# Mutations in a minibinder for a Burkholderiaceae copper transporter

The target is a copper transporter from Burkholderiaceae, or possibly one domain of it.

Target sequence: MKRSISTSLLFALLALQAPATFAASTVQADACWIRTMPATVPSSGYFTLKNDGDKPATLTSIDTPAFGMAMIHETQTAGSTAKMVHVDAVDVPAHGTVTFKPKSYHVMLEEPRQPVAPGAKVPFRLHFADGSTVSVTCDAKAPSYAGQ

Starting binder: GDEEEFEEEMEEMAEFLKDVPPESLVEFLREFMKSVPPEEVEELIRKFPPEQREALMRVFREYLRER

Co-folded model of the target and the binder:
Amino acid sequence: MKRSISTSLLFALLALQAPATFAASTVQADACWIRTMPATVPSSGYFTLKNDGDKPATLTSIDTPAFGMAMIHETQTAGSTAKMVHVDAVDVPAHGTVTFKPKSYHVMLEEPRQPVAPGAKVPFRLHFADGSTVSVTCDAKAPSYAGQ
Amino acid sequence: GDEEEFEEEMEEMAEFLKDVPPESLVEFLREFMKSVPPEEVEELIRKFPPEQREALMRVFREYLRER
């Protein structure tokens, strides 16, 4: 007579619940503003990028519902001459900061979909080479605004 | 110092606007003059090519006369 009372230790399968995390960018964008111009004149956009990650991040494009075209340019100054050049990508070093400001990088904004008045809030979407996207809300400023 | 920074800002603005049609430049200037000291407006105008500069200077003088 064999009665095996199998005390099955219920090994509770600890369900490995990995939280469903969507990959968030390690880059923050802030201090976004637009020098807004009359509709027939290009506007310009400026912001600061801070990379809190351990790897470089590469900004490749920008879009916004307010404008049909957004392109990155850099101002190169030599003596009393200024030249604006198209830039395909902006690298933000690991733990680094890149500031878009007058005399540096800027976003050239063309084909406004509707008038953008000073005081308006304009969303930007910043696209990075790794496929991540960062959103920032930009403050529209008058043509004479110099930034800080 | 500050004079070099101002000069660079005026050159950057003129370079940014270099391909803008003359009628749009006049429109821009009217908005710009509302919040910018006259001496800074005149400095910006001097950064434009001669043919554009003459049109902009005419608008600027009319604005000053009305004030």

All structures and binding effects described here come from computer models, and none is an experimental observation.

1. The variant E9L replaces a glutamate in the binder's first helix that only grazes target K103. Predicted affinity is essentially unchanged, and the starting sequence remains the working design. The leucine rests against target S144, but trading a charge for this small contact apparently brings no net benefit.

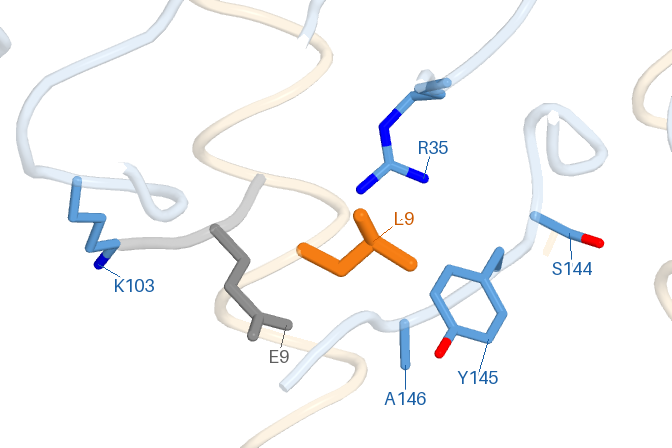
E9L near target R35, K103, S144 and A146, with the old side chain in gray, the new one in orange and target residues in blue. The close-ups each come from a single predicted structure, whose polar contacts are dashed; the discussion ignores those that don't recur across predictions.

2. S35D/E66S changes a second-helix serine that hydrogen-bonds to target S144 and a fourth-helix glutamate with no lasting target contact. The pair is expected to enhance affinity and becomes the working design. Binder D35 only brushes target S144, and binder S66 stays clear of the target, so the contacts do not explain the gain.

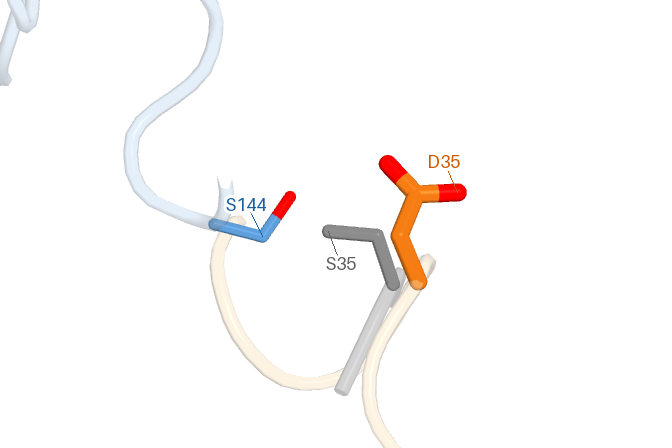
S35D beside target S144.

3. E12D shortens a first-helix glutamate that hydrogen-bonds to target T75 and the K103 backbone while lying against M84, P102 and K103. Computed binding goes up, and the mutation is kept. The aspartate retains both hydrogen bonds but leaves target M84, and binder E11 takes over from binder E8 in a salt bridge with target K103. The shorter side chain may hold the same polar partners with less flexibility to lose.

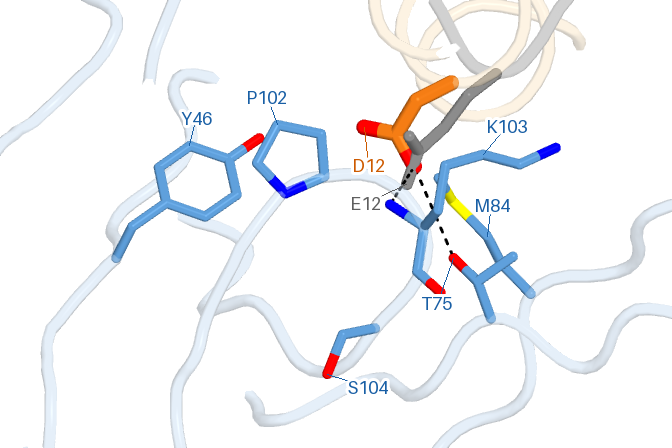
E12D among target T75, M84, P102 and K103.

4. In E5I/E15I/S24R/P49K, the binder residues replaced are E15, which lies against target K83 and M84; S24, which meets target T40; E5, which skims target Q148; and P49, away from the interface. The variant is predicted to boost binding, and all four mutations carry forward. Binder I15 settles against target T75 and A82, R24 stays on target T40, and the other two make no steady contact. Isoleucine plausibly suits the methyl groups of threonine and alanine, though no mutation can be credited individually.

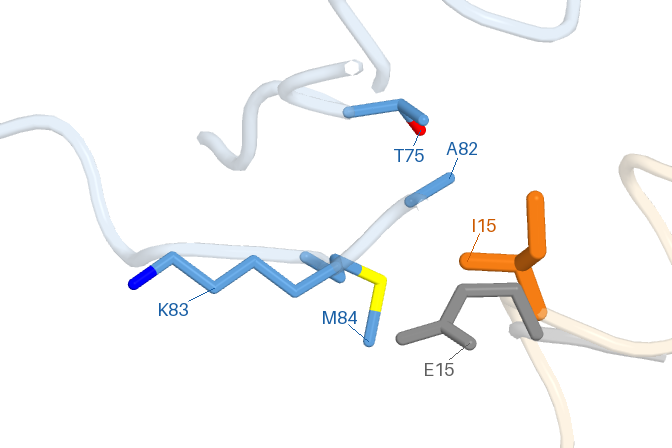
E15I with target T75, A82, K83 and M84.

5. E9M/F16Y/R24Q/F28I alters both binder helices at the interface. Binder F16 nestles among target P42, S43, S44, M84, H106 and M108, and F28 covers target M37 and P143. Binder E9 now forms a salt bridge with target R35, while R24 leans on target T40. Predicted affinity falls sharply, and the variant is set aside. The tyrosine hydrogen-bonds to the backbone of target P42 and S43 but leaves H106 and M108. The isoleucine loses target P143, the methionine cannot form the salt bridge, and the glutamine hydrogen-bonds to target T40. Poorer seating at the two phenylalanine positions is a plausible cause, but is not isolated.

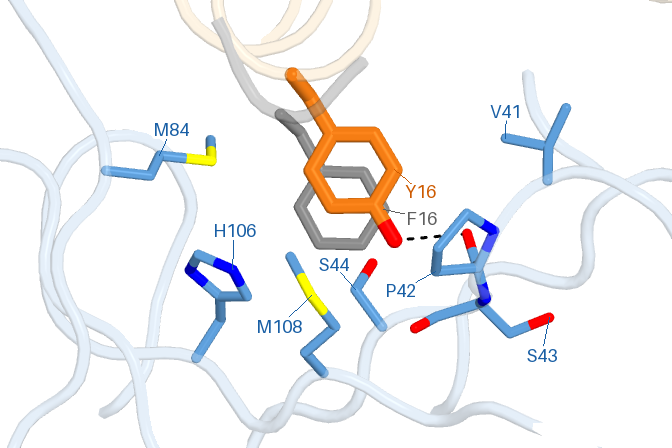
F16Y among target P42, S43, S44, M84, H106 and M108.

6. M13I/V26P replaces a first-helix methionine lying against target R35 and a second-helix valine with no regular target contact. This variant is expected to be a stronger binder and becomes the working design. The isoleucine still meets target R35, the proline makes no steady contact, and binder L17 now reaches target V41. Either mutation might adjust how the helices sit, allowing this extra hydrophobic contact.

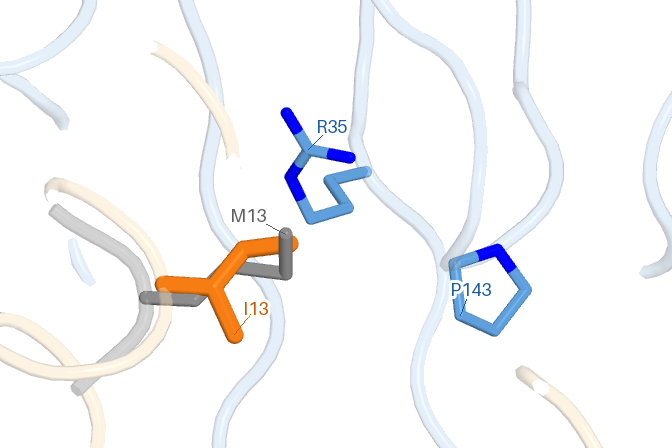
M13I beside target R35 and P143.

7. L25W enlarges a second-helix leucine that is only in glancing contact with target V41. Computed binding goes down steeply, and the leucine stays. The model cannot place this variant reliably on the target. One possibility is that the bulky indole disturbs the packing of the binder's own helices.

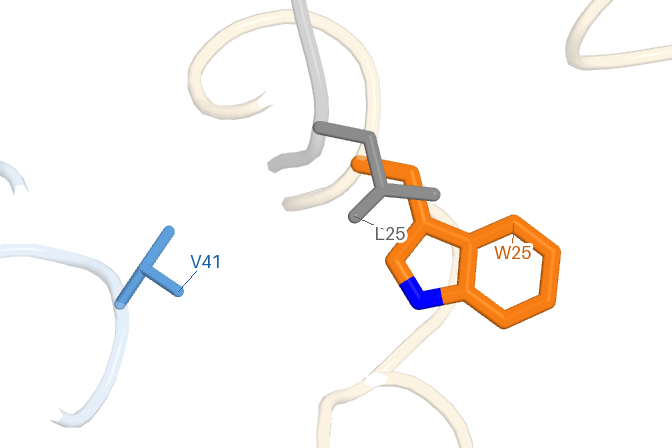
L25W near target V41.

8. I15V trims the binder isoleucine resting on target T75 and A82. Predicted affinity holds about level, and the working design keeps isoleucine. Valine still meets target A82 but no longer T75, which suggests that the extra reach contributes little.

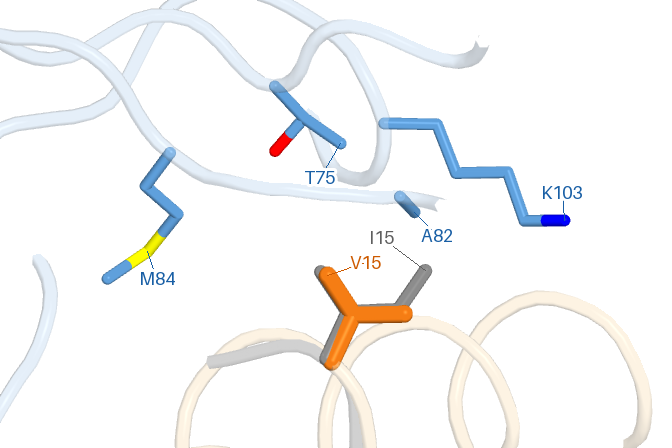
I15V with target T75, A82 and M84.

9. F16V/F28M removes two binder rings, one from the pocket lined by target P42, M84, H106 and M108 and the other from target M37 and P143. The pair is expected to reduce affinity greatly and is dropped. No dependable bound arrangement emerges. A small valine and a flexible methionine probably cannot reproduce the broad nonpolar faces of the rings, although their separate effects are unknown.

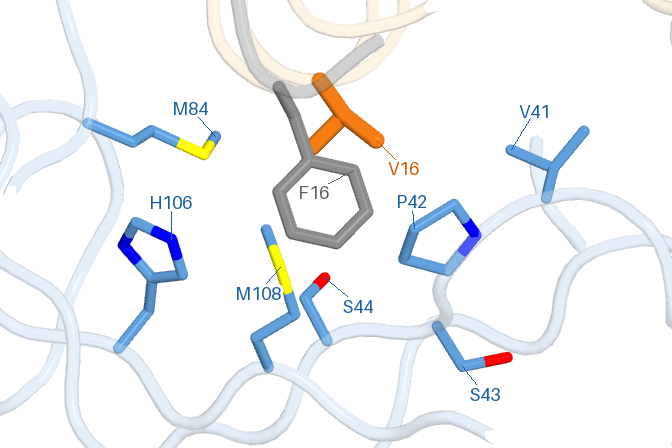
F16V among target P42, S44, M84, H106 and M108.

10. E8Y/F28L changes a first-helix glutamate lying along target K103, together with the binder phenylalanine on target M37 and P143. The variant is expected to be a much weaker binder and is not retained. Its position on the target is uncertain. Leucine may cover the nonpolar patch too poorly, or removing an acid near the target lysine may be costly.

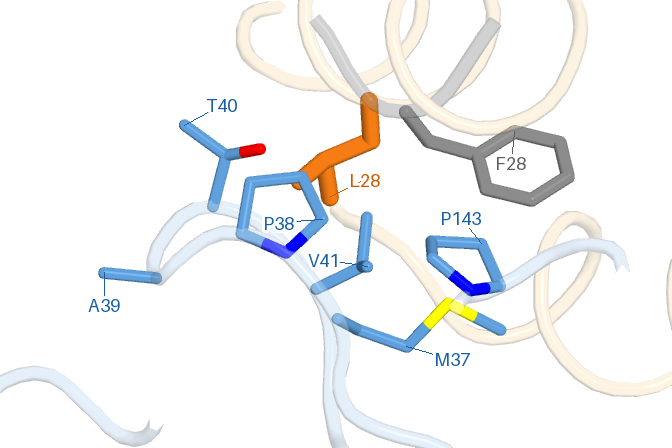
F28L, overlaid on the working design's pose, near target M37, P38, V41 and P143.

11. I5L/E11D/R24H/F28Y makes fairly conservative exchanges. Binder I5 skims target A146 and G147, E11 pairs with target K103, R24 makes a backbone hydrogen bond with target T40, and F28 sits on target M37 and P143. Together the mutations are predicted to diminish binding severely, and none is kept. The modelled complex is too uncertain to assign new contacts. A hydroxyl on the nonpolar patch or a shortened reach to the lysine could each contribute.

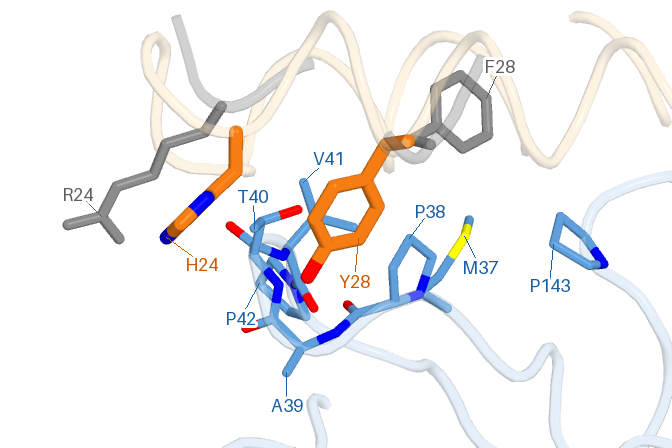
F28Y and R24H, overlaid on the working design's pose, near target M37, T40, V41 and P143.

12. V36Y puts an aromatic ring in the loop after the binder's second helix, where valine makes only faint contact with target S144. Predicted affinity falls substantially, so the valine remains. Yet the tyrosine lies against target S144 and hydrogen-bonds to its backbone, and binder D35 also bonds to that serine, while binder E9 loses target P102. The added contacts do not account for the loss; fitting the ring may strain the loop or shift the binder.

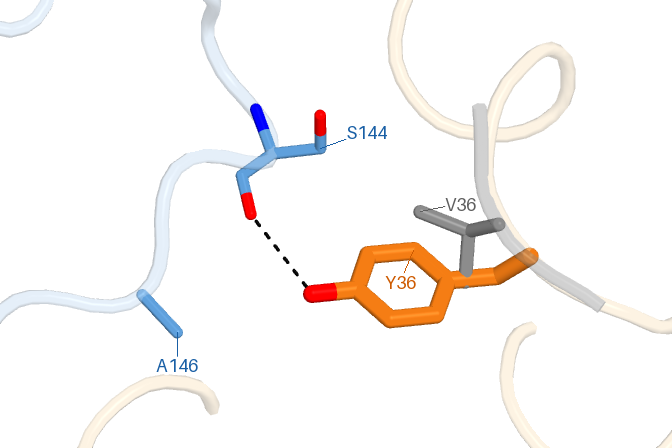
V36Y beside target S144 and A146.

13. D2S/L25F changes a binder aspartate away from the interface and the leucine that grazes target V41. Computed binding goes down markedly, and the pair is rejected. Neither new residue holds a target contact, while binder R24 loses its hydrogen bond with target T40 and binder F28 slips off target P143. Taken with L25W, this suggests that a ring at position 25 displaces the second helix, though D2S is not tested separately.

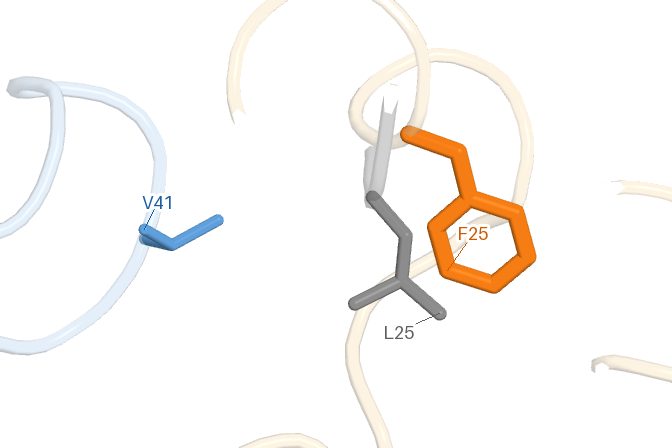
L25F near target V41.

14. I5E/L29M restores the original glutamate where isoleucine skims target A146 and G147, and replaces a second-helix leucine with no sustained target contact. Little change in affinity is predicted, and the working design stands. The glutamate hydrogen-bonds to target Q148, and binder K18 to the backbone of target A82. Such peripheral bonds probably gain little over bonds to water.

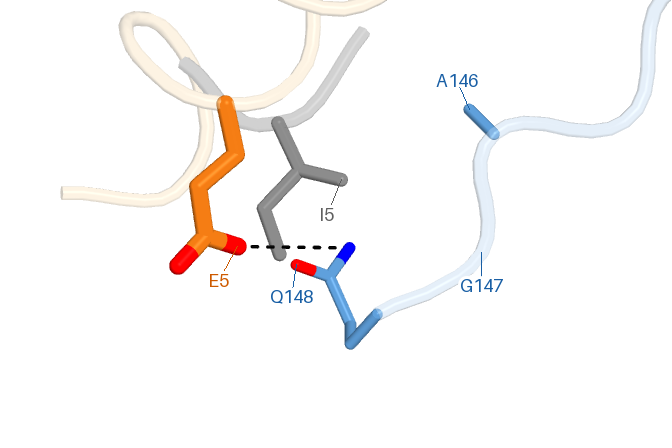
I5E with target A146, G147 and Q148.

15. I5E/E9L combines the same reversion with replacement of binder E9, which pairs with target R35 and touches P102 and A146. Computed binding stays much the same, and neither mutation is adopted. The leucine spreads over target S144, Y145 and A146, while the glutamate only brushes A146. The new packing may roughly offset the lost salt bridge.

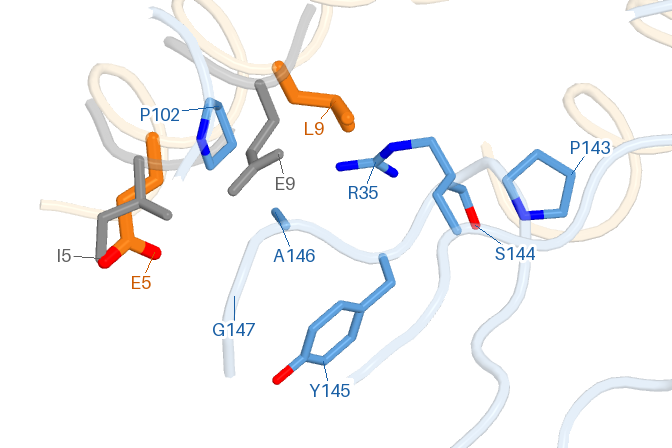
E9L and I5E near target R35, S144, Y145 and A146.

16. E9L/M10A again replaces the binder's partner for target R35, now with a neighboring methionine that has no steady target contact. The combination is expected to enhance affinity and becomes the working design. The leucine meets target S144, the alanine stays off the target, and binder D12 exchanges its backbone hydrogen bond with target K103 for a salt bridge. Since earlier variants containing E9L are neutral, the helix-favoring alanine may help, alone or with the leucine, but it is never tested singly.

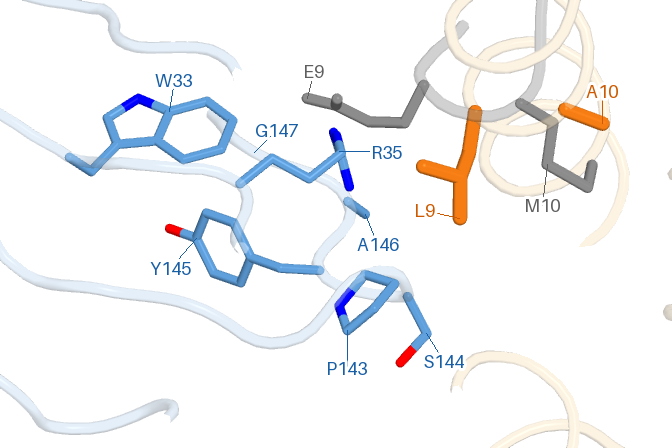
E9L and M10A near target R35, P143, S144 and A146.

17. I13K/V36Y introduces a charge where binder I13 now only skims target R35 and P143, and a ring where binder V36 grazes target S144. Predicted affinity falls a long way, and the working design is unchanged. The model finds no trustworthy placement for the variant. V36Y is already unfavorable alone, and a lysine near the target arginine may add repulsion.

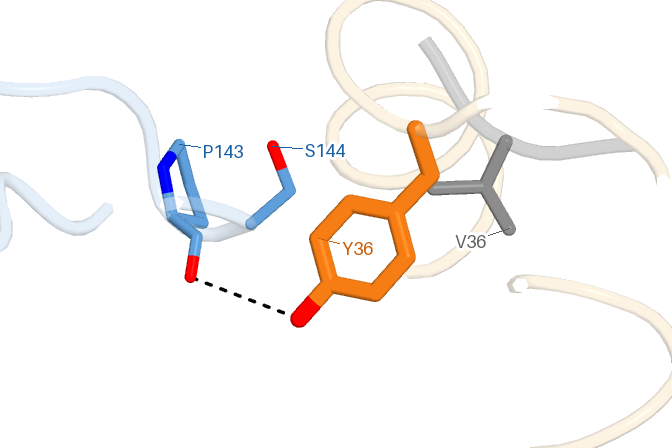
V36Y near target P143 and S144.

The best design overall is variant 16, which carries E5I/E9L/M10A/E12D/M13I/E15I/S24R/V26P/S35D/P49K/E66S. It has a confidently modelled interface and is expected to be a far stronger binder than the starting design.

Final binder: GDEEIFEELAEDIAIFLKDVPPERLPEFLREFMKDVPPEEVEELIRKFKPEQREALMRVFREYLRSR

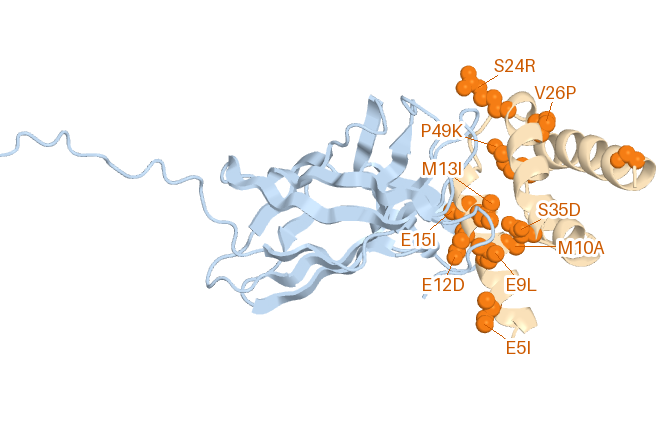
The final complex, with the target in pale blue, the binder in pale orange and side chains that differ from the start as orange spheres.

For this target, the predictions favor a nonpolar center built on phenylalanines. Binder F16 occupies the pocket of target P42, S43, S44, M84, H106 and M108, binder F28 covers target M37 and V41, and binder F32 lies on target P143 and S144. Every variant replacing F16 or F28 is predicted to bind far more weakly, although each carries other mutations too. Beside this center, the favored design places acids at binder positions 8, 11 and 12, all paired with target K103, and aspartate is preferred to glutamate at 12.

The edges appear more tolerant. Isoleucine or valine at binder position 15 serves against target A82, leucine or glutamate is acceptable at 9, and binder L17 and R24 meet target V41 and T40. The predictions argue against aromatic rings at binder positions 25 and 36, where leucine and valine fare much better, and they give no reason to assume that an extra hydrogen bond at the rim will raise affinity.